The target is a pyocin activator PrtN family protein from an unclassified Pseudoalteromonas.

Target sequence: MRRSNPLKTLNLLFNEYGTDEISADDIRQKYFGDSNKSKFEKMLSDNPKLLILQSSSNRKLSLFGLSTLIENRRNRKHNKEVSNMVTTRLGLLEQFGSCIIHLADVTEQYFPFSYDITVKKIKSGELALNVFKIMDSQKAPLLVHIDDLVELLDARRKKAKEELKDRASTYNSLKYK

Starting minibinder sequence: SEEEIYTEFMRIQKAFLKNGGTPEELEARLREVARERGMENPDVEMFRNMQVETYKKKLAERQ

This is the structural model for those sequences.
């Protein structure tokens, strides 16, 4: 049983792109990088429902198919939904402009350490942030679903509130740092 | 199929942004589509509500 709601991801994508079809080239550049054309073509052939057959020269991807692919790769349990989560999500959407974010961009805005150290901390479990690649490729960028970033930030804020033992408020959240 | 109704909902909402209409008219149209397809279930209702709320927000942004 899946715990994440693929319809939420679909709606986030639709709000971002404004259409139910999206350029295959745009998605390749955004999620795969320019150097992975052959692996992108293999991914399309392995996921025939993703490609809309009506556009042979300007290929379009189904937004529903993309949301399904993202949720399959994200492979997360459904997160407990609270009212703070909606507010944090809206702020992050405004800041990043997308519901699927490169880990490099998250690192630049929220972590005081380099990208390489961020990756090491995620692999070791020290940084509890879910990351994924849209396909198995060394060159594919690590991606973060916006709601997984919301979960991290809200968890850090909750932990800081519980640690008010010295009567001094510890730093509020990791939003800037 | 279920994919088809979600795609149709998105296309209808996009058409409302272009052609005009109230959020209440959009909701009624989406309910009608679900009824005609025999797909009145909680997931379809939830996605319909998402489309109507998105439309309300986009209308407010025009002001």
């Amino acid at each position: 049983m899946r715990r994440s709601n693929p319809l939420k991801t679909l709606n986030l994508l639709f709000n971002e792109y404004g259409t139910d079809e999206i350029s295959a080239d745009d998605i390749r550049q955004k999620y795969f990088g320019d150097s992975n054309k052959s692996k992108f073509e293999k991914m399309l052939s392995d996921n025939p429902k993703l490609l809309i057959l009506q556009s042979s020269s300007n290929r379009k991807l189904s937004l529903f198919g993309l949301s399904t692919l993202i949720e399959n790769r994200r492979n997360r349990k459904h997160n407990k939904e609270v009212s703070n989560m909606v507010t944090t999500r809206l702020g992050l959407l405004e800041q990043f402009g997308s519901c699927i974010i490169h880990l490099a961009d998250v690192t630049e805005q929220y972590f005081p350490f380099s990208y390489d150290i961020t990756v090491k901390k995620i692999k070791s479990g020290e940084l509890a942030l879910n990351v994924f690649k849209i396909m198995d490729s060394q060159k594919a960028p690590l991606l973060v679903h916006i709601d997984d970033l919301v979960e991290l930030l809200d968890a850090r804020r909750k932990k800081a509130k519980e640690e008010l033992k010295d009567r001094a408020s510890t730093y509020n959240s990791l939003k800037y740092k | 199929s279920e994919e088809e109704i979600y795609t149709e909902f998105m296309r209808i909402q996009k058409a409302f942004l272009k052609n005009g209409g109230t959020p209440e008219e959009l909701e009624a149209r989406l309910r009608e589509v679900a009824r005609e397809r025999g797909m009145e279930n909680p997931d379809v209702e939830m996605f319909r509500n998402m489309q109507v709320e998105t439309y309300k927000k986009k209308l407010a942004e025009r002001q």

All structures and binding effects described here are computed predictions that would need testing in the lab.

What happens when the starting binder takes two replacements in its first helix, M10I and K14N?

Result: The pair is predicted to be deleterious. Binder M10 originally rests against target L10 and F14, while binder K14 only grazes target G18 and T19. The variant cannot be placed on the target with confidence, so there are no new contacts to compare, and neither replacement can take the blame alone. The starting design remains the incumbent, the best design so far.

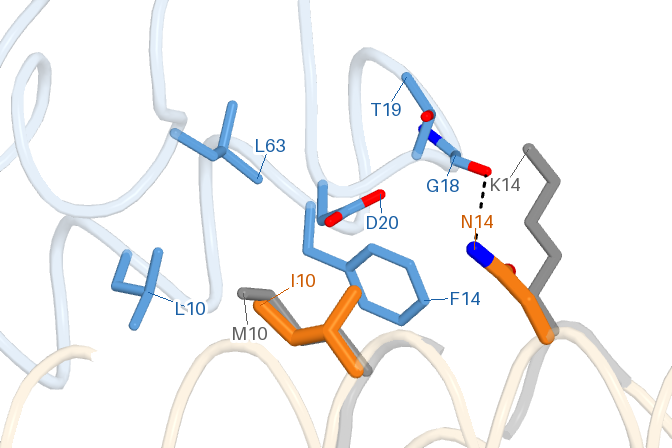
M10I and K14N beside target L10, F14, G18, T19, D20 and L63, with old side chains in gray, new ones in orange and target residues in blue. Throughout, dashed lines are the polar contacts of just the one model drawn; some don't hold up in repeat predictions, and the text doesn't count them.

What about changing only the binder's lysine, this time with K14I?

Result: Predicted affinity is higher. Where lysine merely brushed a target loop, isoleucine settles against target F14 and T19. Binder Q13 also gains contact with target F14, and binder T54 forms a hydrogen bond to target N11. A compact, nonpolar side chain probably suits the aromatic ring better than a flexible, charged one. K14I joins the incumbent.

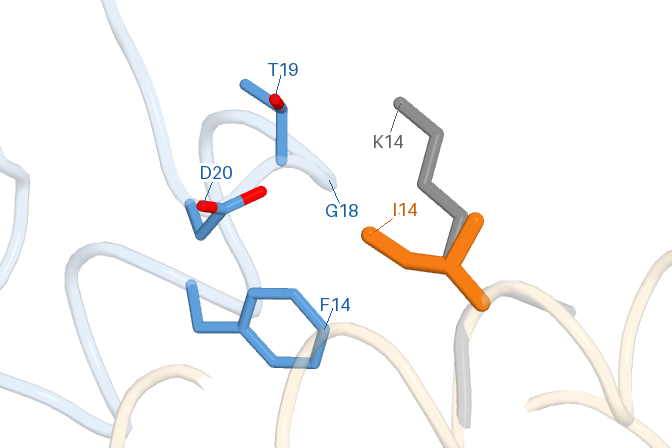
K14I with target F14, G18, T19 and D20.

How does the binder respond to T7F, also in helix 1?

Result: This replacement is expected to reduce affinity sharply. The small, polar threonine sits against target D20, and with phenylalanine the complex has no reliable predicted arrangement. A bulky ring may be hard to accommodate beside that charged loop residue. The incumbent keeps T7.

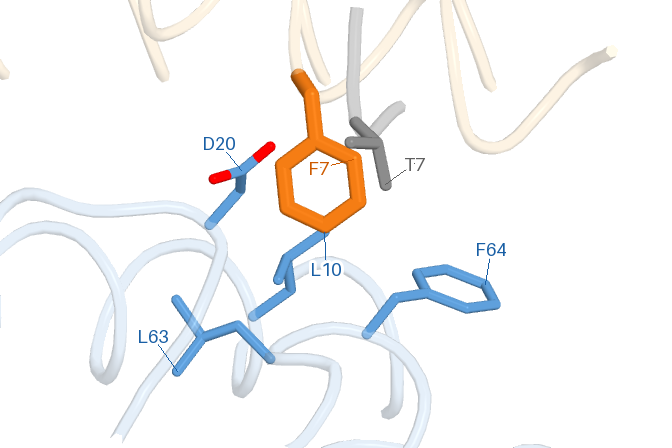
T7F with target L10, D20, L63 and F64.

Over in the binder's third helix, what do D43Q and F47M do together?

Result: Predicted affinity is much lower. In the incumbent, D43 touches target L7, and F47 lies across L7, L10 and N11 of a target helix. The variant's binding position is uncertain. Trading a broad ring for a flexible chain could loosen the packing, but position 43 also loses its charge, and this step cannot separate the effects. Both replacements are dropped.

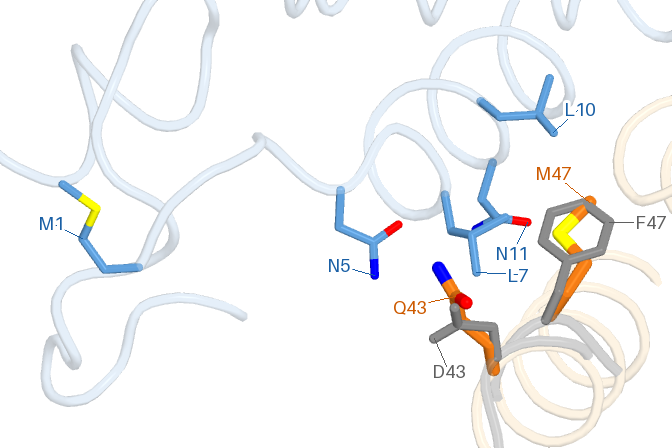
D43Q and F47M with target M1, N5, L7, L10 and N11.

What is the effect of E3H, at the start of the binder's first helix?

Result: E3H is predicted to be beneficial. Glutamate hydrogen bonds to target S62 and leans on target F64, whereas histidine keeps only the F64 contact. Its ring may be a better partner for the phenylalanine, enough to outweigh a hydrogen bond that water could replace. The incumbent now carries E3H and K14I.

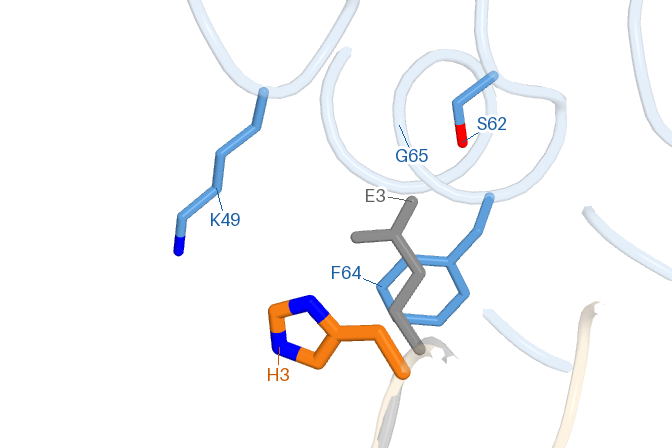
E3H with target K49, S62, F64 and G65.

Suppose the binder takes R11M in helix 1 and Q51A in helix 3?

Result: The combination is predicted to be strongly deleterious. Binder R11 forms salt bridges with target D20 and E21, while binder Q51 hydrogen bonds to target N11 and touches target F14. No dependable model of the new complex emerges, but methionine has no charge to pair with the acids, and alanine's side chain cannot hydrogen bond. Either loss could matter, and the incumbent stands.

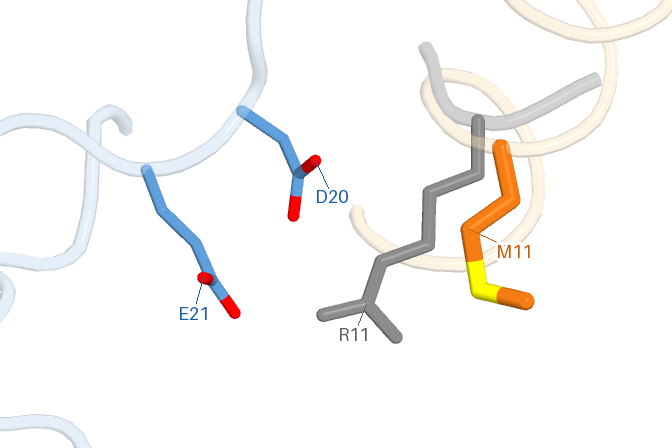
R11M with target D20 and E21, the variant overlaid on the earlier design's pose.

How does an aromatic side chain fare at binder position 10, with M10Y?

Result: A large reduction in affinity is expected. Methionine nestles among target L10, F14 and D20. Tyrosine instead contacts target F14, G18 and T19 and hydrogen bonds to the F14 backbone. Binder F47 gains contact with target F14, but binder Q13 loses it, and binder R11 gives up its packing against target D20 and its salt bridge to E21. The rigid ring seems to unsettle its neighbors, so M10 stays.

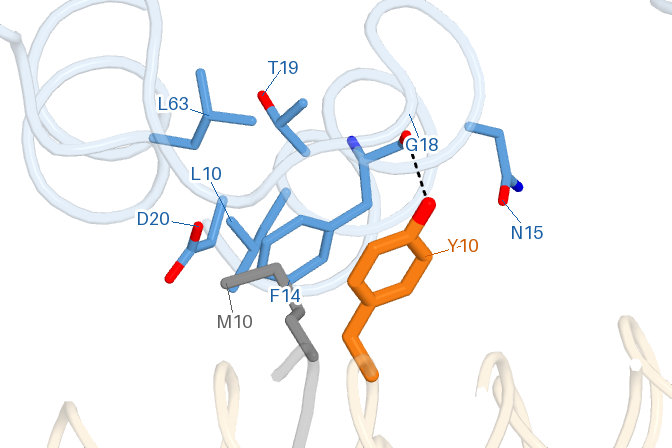
M10Y with target L10, F14, N15, G18, T19, D20 and L63.

What comes of pairing E2D, near the binder's N terminus, with L26F in helix 2?

Result: Together they are expected to enhance affinity. Neither position holds a lasting contact with the target, before or after. Elsewhere, binder T54 gains packing against target F14 and N15. A subtle adjustment of the helices is possible, but the contacts do not reveal the cause or which replacement matters. Both enter the incumbent alongside E3H and K14I.

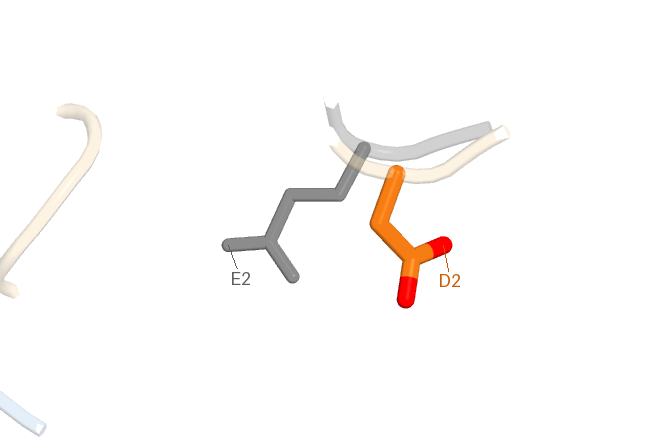
E2D, with no target residue near enough to be drawn.

What if Q13E adds a negative charge to the binder's first helix?

Result: Predicted affinity is lower. Glutamate touches target F14 just as glutamine does, but other contacts shift. Binder Y6 reaches target L10, and binder K58 hydrogen bonds to target N15. Meanwhile, binder Q51 and T54 lose their hydrogen bonds to target N11, and Q51 leaves target F14. Those losses may outweigh the gains, and the incumbent retains Q13.

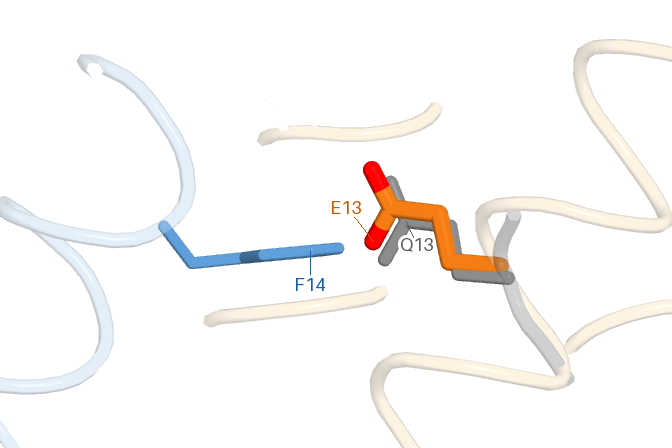
Q13E beside target F14.

What does R11M do on its own, with binder Q51 left in place?

Result: Alone, it is predicted to be strongly deleterious. Arginine's salt bridges to target D20 and E21 vanish, and methionine makes only glancing contact with D20. This suggests that the acidic pair needs a positive partner, and it shows that R11M can cause a large predicted loss without Q51A. The incumbent is unchanged.

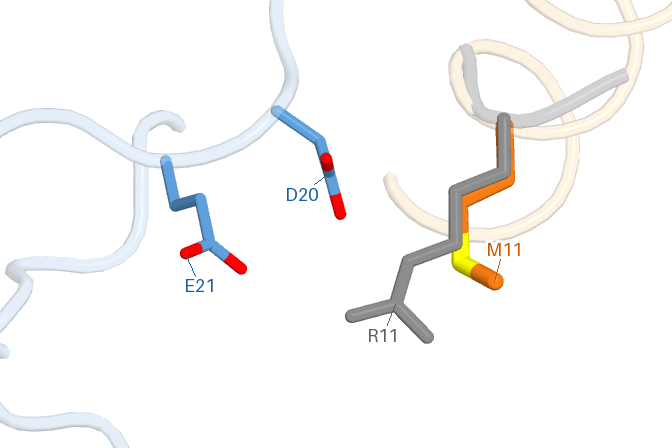
R11M beside target D20 and E21.

How does M46I, a swap between hydrophobic residues in binder helix 3, turn out?

Result: The swap is expected to reduce affinity. Methionine reaches target L7, while isoleucine makes no consistent target contact, and nearby binder M50 loses L7 as well. The shorter, branched side chain probably lacks the reach this position needs. M46 is retained.

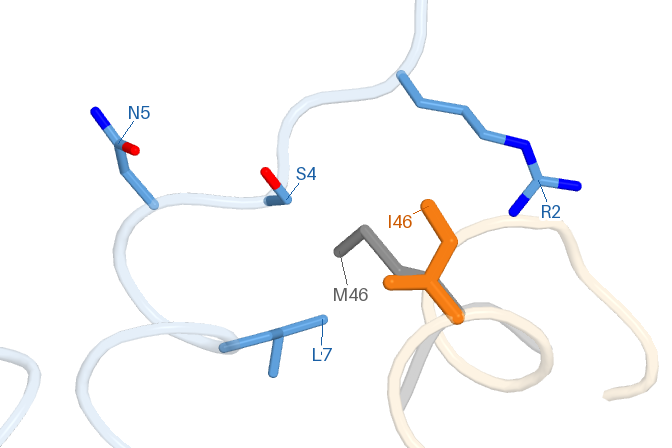
M46I with target R2, S4, N5 and L7.

What happens when M10K puts a positive charge at binder position 10?

Result: M10K is predicted to be deleterious. The incumbent's methionine lies against target L10, F14, D20 and L63. With lysine the binder docks differently, and the new side chain forms salt bridges to target D20 and E21 and touches target I52. These charge pairs apparently do not make up for leaving the mostly hydrophobic patch, and the replacement is set aside.

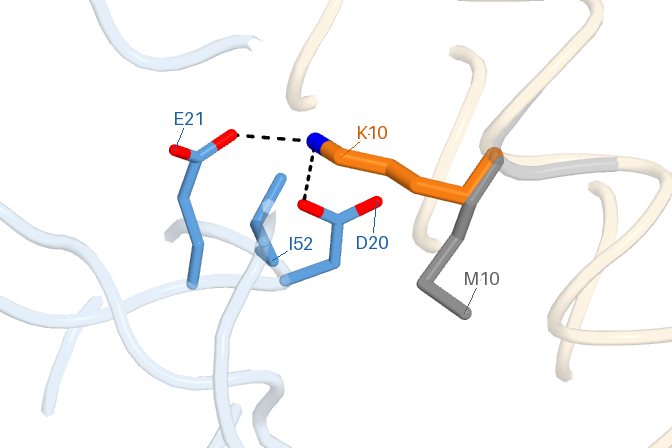
M10K with target D20, E21 and I52, the old binder overlaid on the new pose.

What follows from Y6T, which puts a smaller side chain in binder helix 1?

Result: Predicted affinity is lower than the incumbent's. Tyrosine spans target L7 and F64, whereas threonine touches L7 and L10. Binder D2 picks up target F64 and binder M46 meets target K8, but binder D43 and M46 lose target L7, and binder M10 loses target L63. The large ring may help seat both contacting helices. Y6 stays.

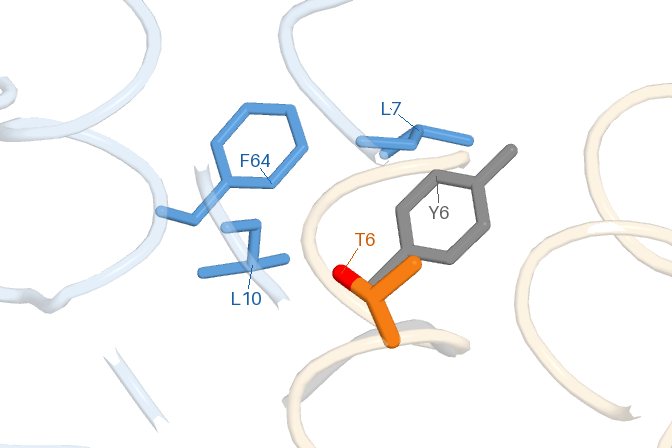
Y6T with target L7, L10 and F64.

How does the binder fare with M10Q, which is close to methionine in size but polar?

Result: This step is expected to reduce affinity greatly. Glutamine still touches target L10 and F14, but no longer D20 or L63. In binder helix 3, D43 parts from target L7, F47 from target N11, and Q51 from target F14. Burying an amide among nonpolar groups is costly, which may explain why similar size is not enough. The incumbent keeps its methionine.

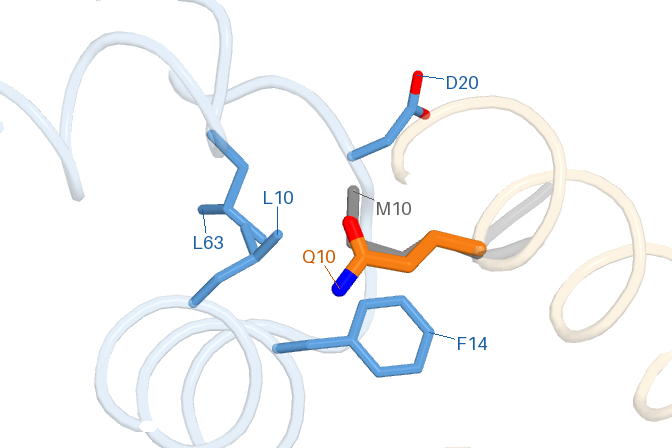
M10Q with target L10, F14, D20 and L63.

What do the binder replacements Y6T and Q13E do in combination?

Result: Like each one separately, the pair is predicted to be deleterious. Threonine again trades target F64 for L10, and glutamate stays against target F14. Binder D2, H3 and M46 gain contacts with target F64, S62 and K8, respectively, while binder M10, I14 and M50 lose theirs with target L63, T19 and L7. The new contacts do not appear to compensate, and neither replacement is kept.

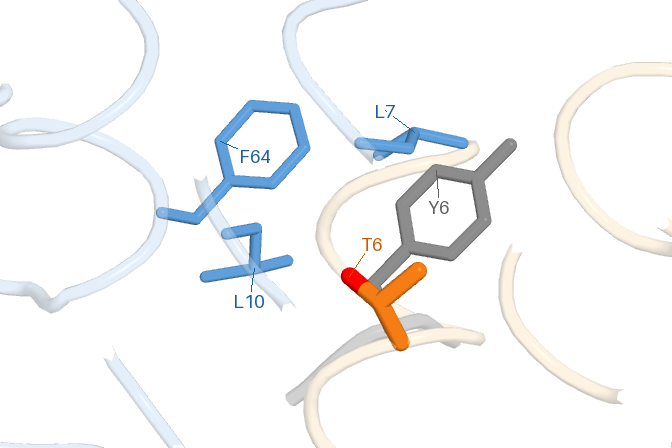
Y6T in the double variant, with target L7, L10 and F64.

What if D43N removes a charge from binder helix 3 while preserving the side chain's shape?

Result: Predicted affinity is far lower. Asparagine still touches target L7 but lacks aspartate's hydrogen bond to target N5. Binder M10 also loses target L63, and binder T54 loses target F14. A carboxylate is a stronger hydrogen bond acceptor than an amide, so it may anchor this end of the helix better. D43 remains.

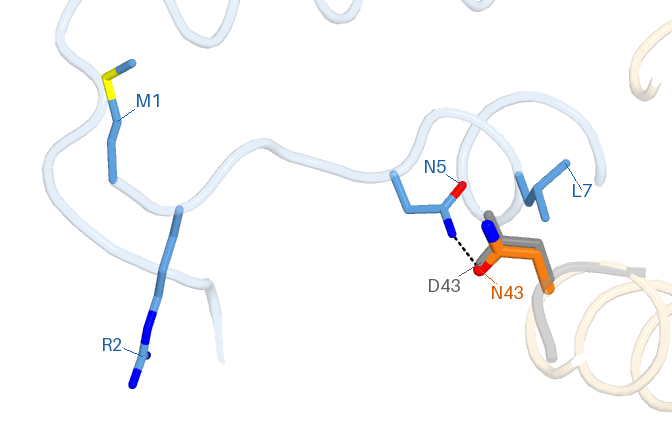
D43N with target M1, R2, N5 and L7.

How does a branched, nonpolar side chain do at binder position 11, with R11L?

Result: R11L is expected to reduce affinity substantially. Leucine stays in contact with target D20 but cannot form salt bridges with D20 or E21, and binder M10 slips away from target L63. As with R11M, the missing positive charge is the likely cause. The incumbent holds on to R11.

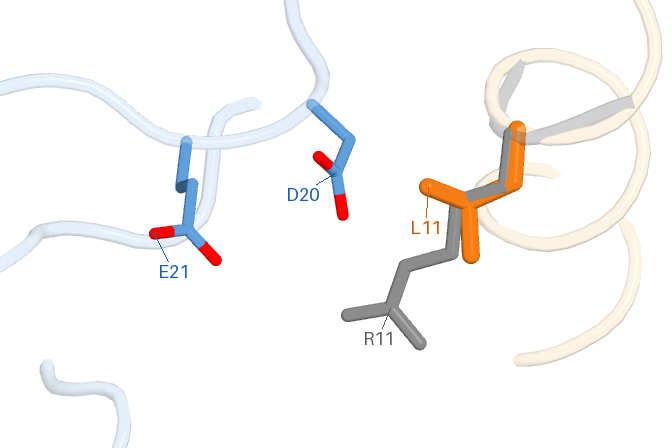
R11L beside target D20 and E21.

What about I14L in binder helix 1 together with P42E in helix 3?

Result: The pair gives lower predicted affinity. Leucine keeps isoleucine's contact with target F14 but not T19. Proline only skims target R2, and glutamate finds no stable partner on the target. Binder M10 also loses target L63. Isoleucine's branching may fit better, or proline may help shape the helix, but the effects cannot be told apart here. Neither replacement is adopted.

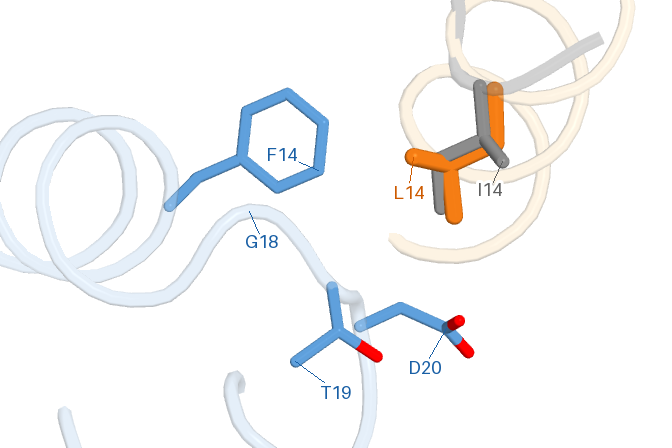
I14L with target F14, G18, T19 and D20.

The best design overall carries E2D, E3H, K14I and L26F. Its predicted affinity is much higher than the starting design's, and its interface is modelled with confidence.

Final sequence: SDHEIYTEFMRIQIAFLKNGGTPEEFEARLREVARERGMENPDVEMFRNMQVETYKKKLAERQ

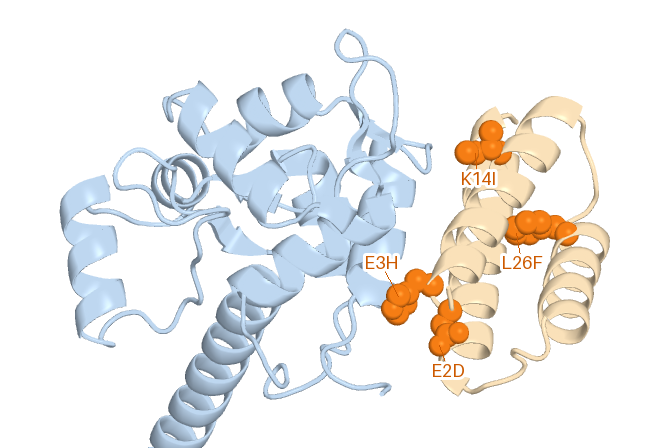
The whole final complex, with the target in pale blue, the binder in pale orange and side chains that differ from the start as orange spheres.

Taken together, the predictions favor a binder whose first and third helices cover the target's hydrophobic L7, L10, F14, L63 and F64 while satisfying the polar residues around them. In binder helix 1, that means a flexible, nonpolar methionine at position 10 and a positively charged arginine at 11, facing target D20 and E21. They also favor histidine at 3 and tyrosine at 6 against target F64, a small threonine at 7, and neutral glutamine at 13 and isoleucine at 14 beside target F14.

In binder helix 3, the predictions favor aspartate at 43 to hydrogen bond with target N5, and a long methionine at 46 to reach target L7. Binder F47, M50, Q51 and T54 complete the modelled interface around target N11, though none is tested alone. Binder D2 and F26 are favored as a pair, without steady target contacts of their own.

The changes to avoid, according to these predictions, are removing the charge at binder position 11 or 43, adding one at 13, putting a polar, charged or aromatic side chain at 10, placing a bulky ring at 7, and shortening 6 or 46. A new hydrogen bond or salt bridge is no assurance of higher predicted affinity when it comes at the expense of existing packing.